Q: The target is a DUF2750 domain-containing protein from Aeromonadales: MAKLTEKEYEAIQSLNAEYRQAMFMRVAKEENGFYILADSEGPLILEDTEEDEDHNIFSILPVWSHEELAAGYAEKNSMEGFKPQFVTTQVWNEKWVPAFREQQNVLIGFMPISDKDFSVESPIEF

The starting binder is a nanobody: QVQLVESGGGMVQPGGSLRLSCAASGFTIRTYGMSWVRRAPGKGPEWVSYIGAFNGKTIYADSVKGRFTISRDNAKNTLYLQMNSLKPEDTALYYCARHNRLGRNIIAYWGQGTQVTVSS

Predicted structure:
Amino acid sequence: MAKLTEKEYEAIQSLNAEYRQAMFMRVAKEENGFYILADSEGPLILEDTEEDEDHNIFSILPVWSHEELAAGYAEKNSMEGFKPQFVTTQVWNEKWVPAFREQQNVLIGFMPISDKDFSVESPIEF
Amino acid sequence: QVQLVESGGGMVQPGGSLRLSCAASGFTIRTYGMSWVRRAPGKGPEWVSYIGAFNGKTIYADSVKGRFTISRDNAKNTLYLQMNSLKPEDTALYYCARHNRLGRNIIAYWGQGTQVTVSS
């Protein structure tokens, strides 16, 4: 598992959304997986802050390249009970992606940090 | 076991106010999107208001904006709807509803409803 120094953690906080997504994709491929946040009832799901023209609200599954980034997000946003959980690329591709494609209105949110924007994509295999 | 129990309905004159409550059990209300939905006599369900998980973003149907306020008390695990300036058109059975985390437009859990009647 990849680990972050304090200096690396702080440097990532200054990256824009495009660079954070690129970092996620590289690290998830290298580590054969990535992190989500989950509590006893399941994964943390965020809502899209902007409605479409039909007032649909999209569900966003946030993902992180490193455990420390996921944990830091939960702490900064007072999300008690939510802890980092590693998802292997195999489990993601075989179970999560098919399930999300059936749900519709689900997006993947890459590397959220505090109050900065982050990139989103439709559920795809990694 | 998920349960939603509405209360606070009643009969009120036009221009009056009521506060509806929805006691939730079997889940933590803060971690889900929640709605109020109403059904007027002889009509299908009409969505009224929504409050989002965590950040508490609120959304209202145009017919109730400025008059109704959705809120929640996370410590009591309870959802509220403050209804002011009530009109006869607001007469309906009001339901508390929990949205799924995934597929947020899907509502799998409803309460039994509380009746609101607005008449002279």

All structures and binding outcomes here are computed, not measured.

What does the binder swap R101->Y do?

A: R101, in CDR3, forms a salt bridge with target D39, hydrogen bonds to the G42 backbone and lies against I45, while its own backbone bonds to S59. With tyrosine, predicted affinity decreases sharply. No reliable pose emerges, plausibly because a neutral ring cannot replace arginine's charge pairing.

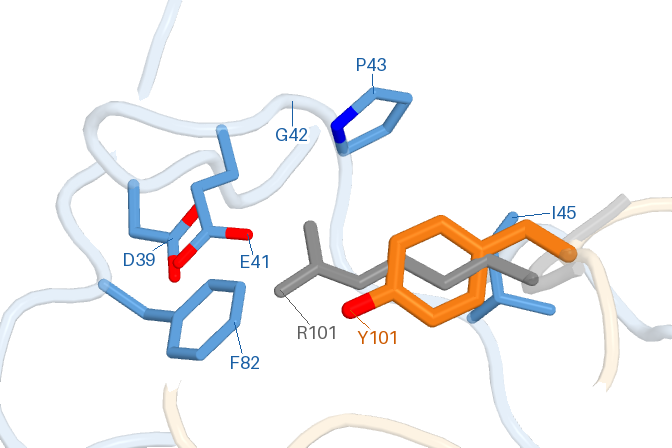
R101->Y is overlaid on the parent's pose near target D39, G42 and I45, with the old side chain gray, the new one orange and target residues blue. These views use one predicted model apiece and draw its polar contacts as dashes; the description keeps to bonds found in a majority of the models.

Q: What about R104->P in the same loop?

A: Binder R104 rests against target E47. Predicted affinity is essentially unchanged, so the parent sequence stays. Proline only grazes target Q103, while binder K57 gains a salt bridge to target D48 and binder I59 meets target T49. These gains may offset the lost contact.

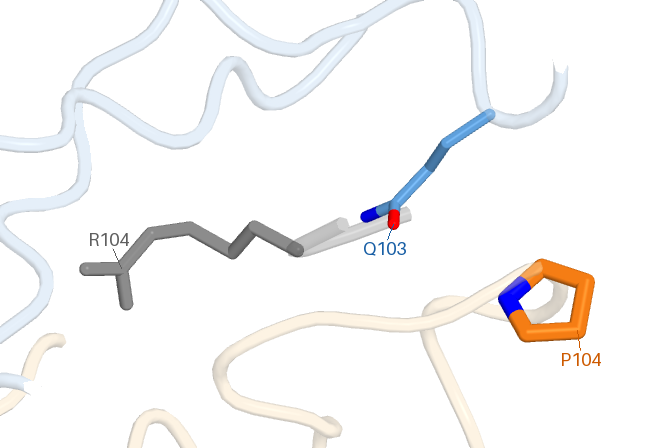
R104->P is shown near target Q103, with the parent laid onto the new pose.

Q: And N55->K together with R101->L?

A: Binder N55, in CDR2, only brushes target E47, whereas R101 holds the salt bridge to target D39. This candidate is a far poorer predicted binder and cannot be placed with confidence. Losing arginine is the likely cause, given the tyrosine result, though N55->K is not tested alone.

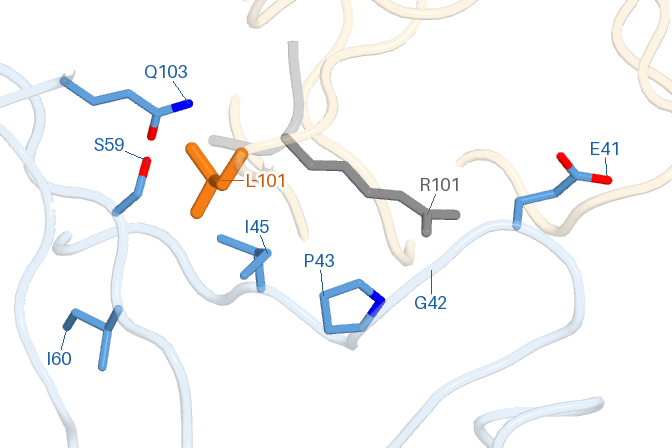
R101->L is shown among target G42, P43, I45 and S59.

Q: How does T28->K fare?

A: Binder T28, in CDR1, has marginal contact with target E41. Predicted affinity increases, and this becomes the parent sequence. Lysine forms a salt bridge with target E80, and binder T31 now sits against target F82. The long, positive side chain probably reaches an acid that threonine cannot.

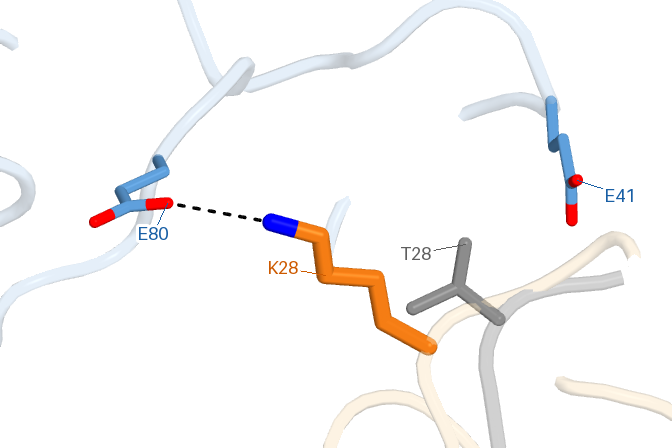
T28->K is shown beside target E41 and E80.

Q: What happens with F54->V?

A: Binder F54, in CDR2, nestles against a hydrophobic patch of target L44, M79 and F82. Valine brings a large decrease in predicted affinity, leaving no dependable pose. It is also hydrophobic, but probably too short to span the patch as the ring does.

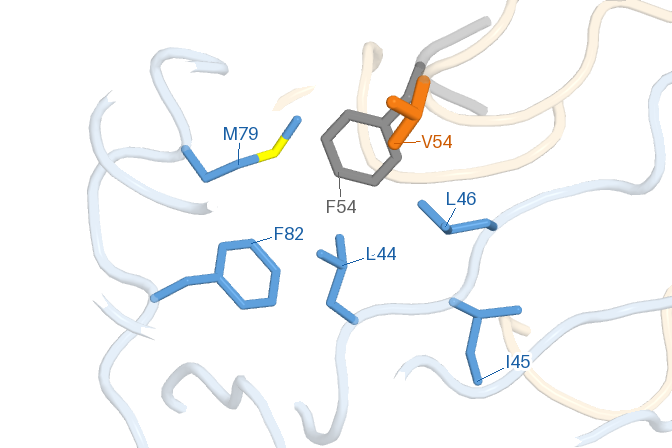
F54->V is shown with target L44, M79 and F82.

Q: And G52->S, nearby?

A: Binder G52 scarcely contacts target E47. The serine candidate is a much poorer predicted binder. Its placement is uncertain, and glycine's faint contact does not explain the loss.

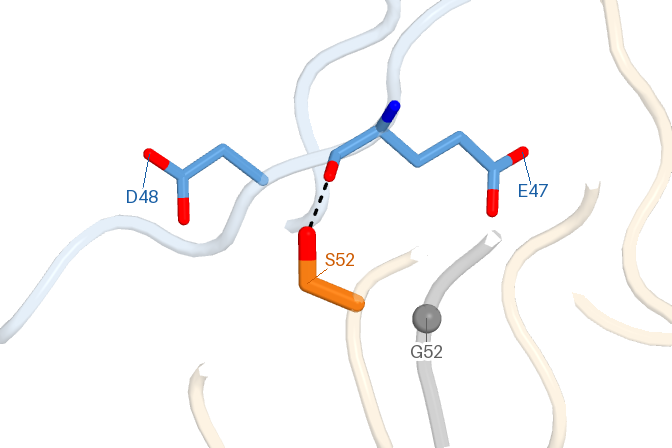
G52->S is shown next to target E47 and D48.

Q: What does R104->Q change?

A: In the current parent sequence, binder R104 lies against target I57 and hydrogen bonds to its backbone and to target S59. Predicted affinity holds about level, and the swap is not kept. Glutamine still touches I57 and bonds to target E47, which suggests an even trade and no need for a positive charge here.

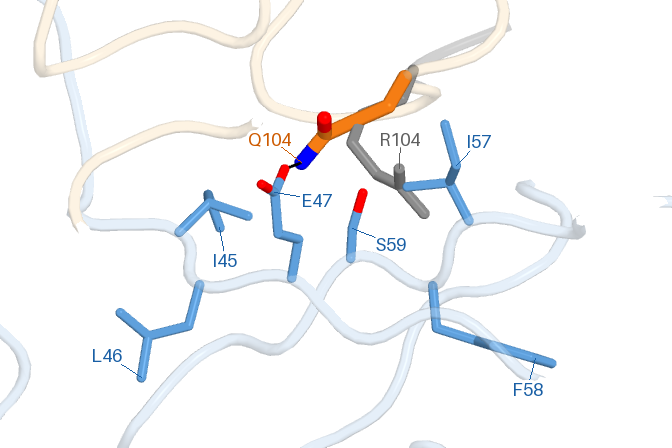
R104->Q is shown with target E47, I57 and S59.

Q: What about combining R30->Y, F54->Y and K57->R?

A: Binder R30 hydrogen bonds to the backbones of target N77 and S78, F54 covers the hydrophobic patch, and K57 skims target T49, E50, E51 and I57. Predicted affinity decreases, and the pose is unresolved. Losing R30's bonds or bringing a hydroxyl into the patch could be responsible, but the effects cannot be separated.

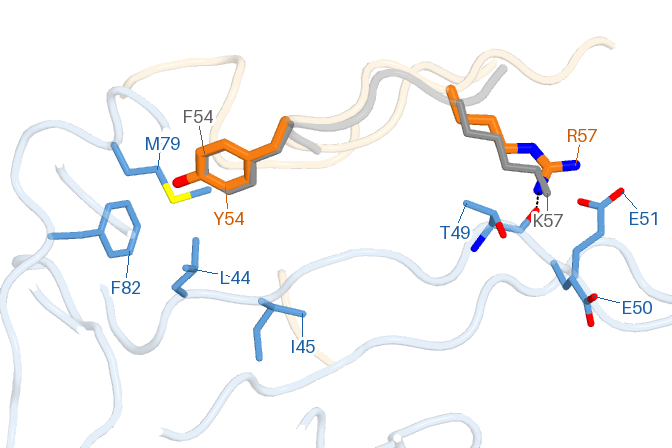
F54->Y and K57->R are shown with target L44, T49, E51, M79 and F82.

Q: How does R101->H compare with the parent sequence?

A: Binder R101 here pairs with target D39, bonds to the G42 and P43 backbones, and touches I45 and F82. Histidine makes a far poorer predicted binder, with no trustworthy pose. Being shorter and mostly neutral, it probably cannot reproduce that network.

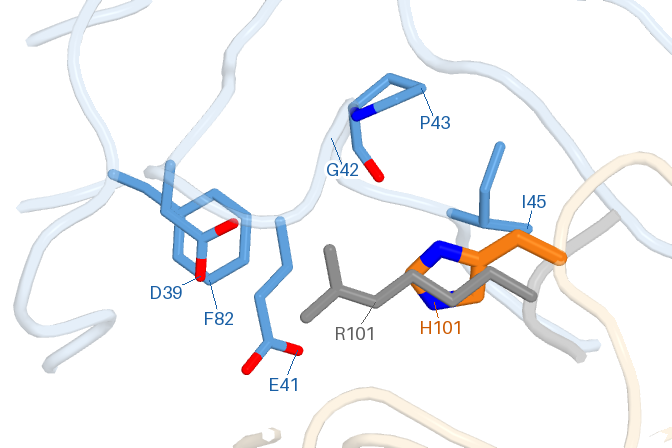
R101->H is shown among target D39, G42, P43, I45 and F82.

Q: And T31->M?

A: Binder T31, in CDR1, leans on target F82. Predicted affinity decreases steeply. There is no clear pose to inspect, but a longer side chain may crowd a spot that threonine fits.

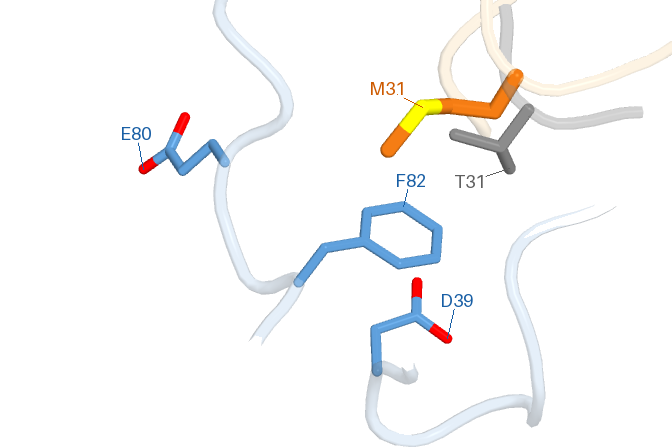
T31->M is shown near target D39, E80 and F82.

Q: What comes of G103->R?

A: Binder G103, in CDR3, hydrogen bonds through its backbone to target Q103. The candidate is neither a better nor a poorer predicted binder, so glycine stays. Arginine rests against Q103 in place of that bond, apparently exchanging one modest contact for another.

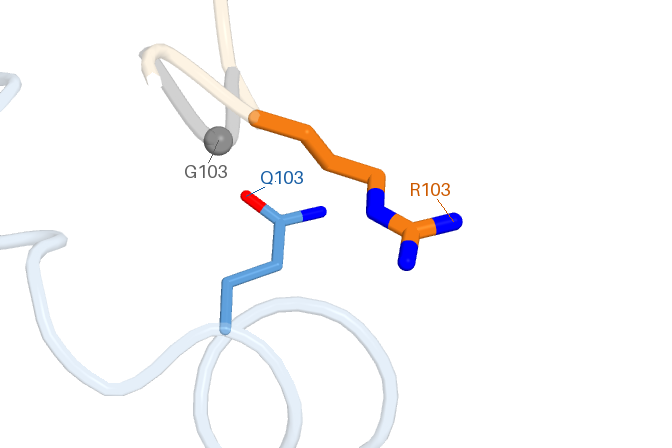
Binder G103->R is shown beside target Q103.

Q: What about G33->N with R101->V?

A: Binder G33, in CDR1, hardly reaches target E47, while R101 makes its network around target D39. There is a large decrease in predicted affinity, and no convincing pose. Valine offers neither arginine's charge nor its side-chain hydrogen bonds, which could account for the loss, although G33->N may contribute.

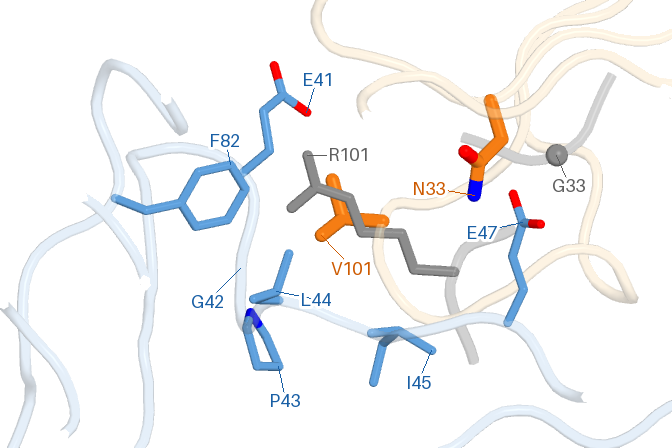
R101->V and G33->N are shown with target G42, P43, I45 and E47.

Q: And G52->Y with R104->Y?

A: Binder G52 just grazes target E47, and R104 engages target I57 and S59. The pair gives a better predicted binder and becomes the parent sequence. Y52 lies against target E47, D48 and I57 and hydrogen bonds to the D54 backbone, while Y104 keeps only the I57 packing. Binder A53 and I59 gain contacts with target E47 and D54 respectively, and binder K57 forms a salt bridge with target D48. The ring at 52 may cover surface that serine cannot reach, but neither swap is isolated.

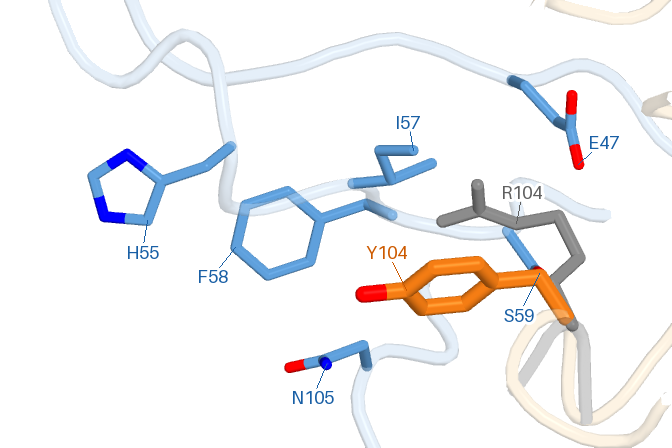
R104->Y is shown with target E47, I57 and S59.

Q: What do T31->W and I59->K do together?

A: Binder T31 touches target F82, and I59, in CDR2, touches target D54. Predicted affinity decreases greatly, and the complex has no settled arrangement. Tryptophan may be too bulky at 31, in line with the methionine result, though the lysine could also matter.

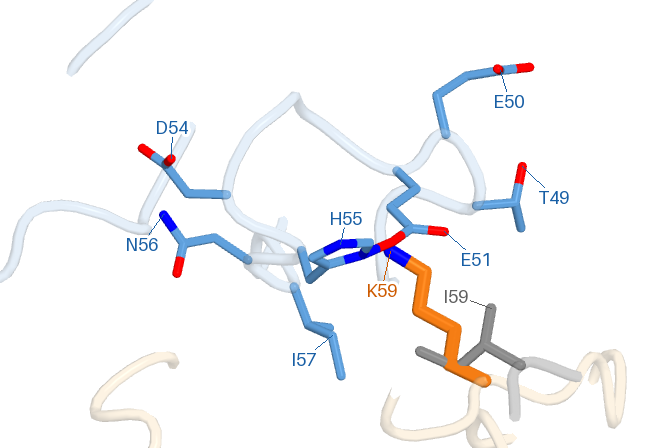
I59->K is shown near target E51, D54 and I57.

Q: How about G26->D with R101->N?

A: Binder G26, in CDR1, lightly brushes target E41, and R101 still pairs with target D39. This is a much poorer predicted binder, without a reliable pose. Asparagine lacks arginine's reach and charge, and the added aspartate might be repelled by this acidic surface. Their shares are unknown.

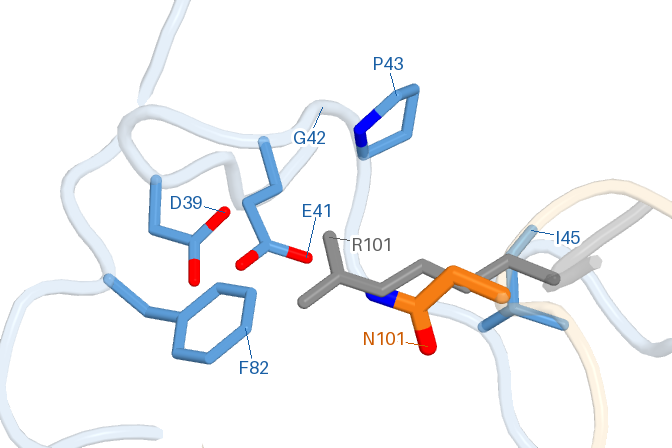
R101->N is shown among target D39, G42, P43 and I45.

Q: What happens with K28->T, G103->N and Y104->P?

A: Binder K28 has no persistent target contact in this parent sequence, G103 bonds through its backbone to target Q103, and Y104 touches target I57. Predicted affinity increases, and all three swaps are carried forward. T28 likewise has no steady partner. Binder N103 rests on target Q103 and hydrogen bonds to target N105, while P104 fits against target E47 and I57.

Binder L102 gains backbone bonds to target S59 and Q103 but leaves target V106, and binder R101 gives up its backbone bond to S59. CDR3 seems to settle more favorably, though no single swap can take the credit.

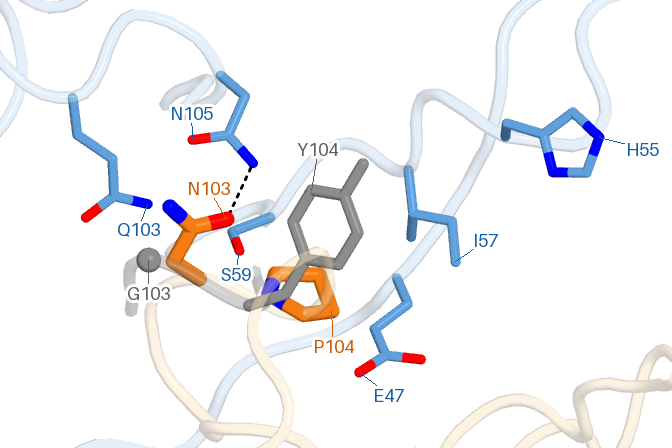
Y104->P and G103->N are shown with target E47, I57, Q103 and N105.

Q: And A53->S?

A: Binder A53, in CDR2, sits against target E47 and bonds to it through the backbone. Serine makes a better predicted binder and is kept. The backbone bond remains, but the packing goes. Binder K57 now touches target T49, and binder L102 packs against target Q103, while binder W47 and Y52 lose contact with target H55 and D48 respectively. A small polar residue may suit this acidic loop, but the contacts do not clearly explain the gain.

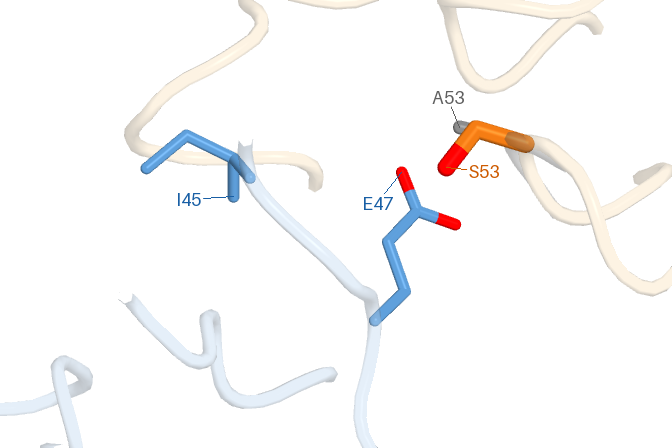
A53->S is shown beside target I45 and E47.

Q: Which candidate ranks highest overall?

A: The one carrying G52->Y, A53->S, G103->N and R104->P, with position 28 back to threonine. It is a far better predicted binder than the start, and its interface is confidently modelled. Its sequence is: QVQLVESGGGMVQPGGSLRLSCAASGFTIRTYGMSWVRRAPGKGPEWVSYIYSFNGKTIYADSVKGRFTISRDNAKNTLYLQMNSLKPEDTALYYCARHNRLNPNIIAYWGQGTQVTVSS

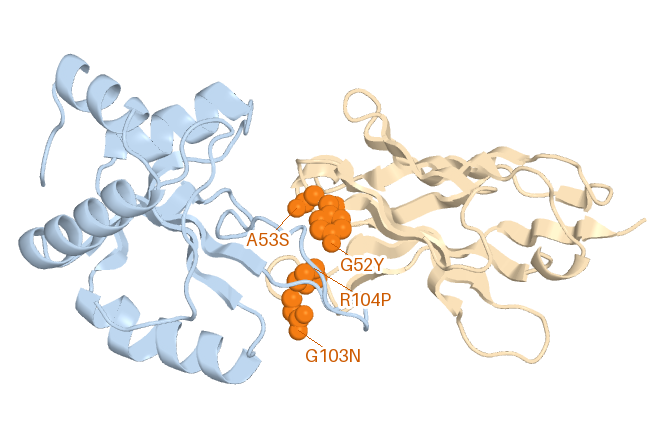
The whole complex is shown with the target pale blue, the binder pale orange and side chains that differ from the start as orange spheres.

Q: What does this target want from a binder?

A: The predictions favor arginine at binder 101, pairing with target D39 and bonding to the G42 and P43 backbones. They also favor hydrophobic cover, with binder F54 on target L44, M79 and F82, and binder L102 on target I45 and F100. In the best model, binder Y32 and R98 engage target E41, and binder R30 bonds to the target backbone at N77 and S78. The roles of L102, Y32, R98 and R30 rest on contacts, since none is swapped alone.

Around target E47 and I57, the favored combination is tyrosine at binder 50 and 52, serine at 53 and proline at 104, with asparagine at 103 reaching target N105. Binder positions 103 and 104 appear tolerant of quite different side chains.

The predictions argue against replacing R101, shrinking F54 to valine, putting bulk at 31 or placing serine at 52. Although the site is acidic, extra positive charge seems to help predicted affinity only where it finds a partner.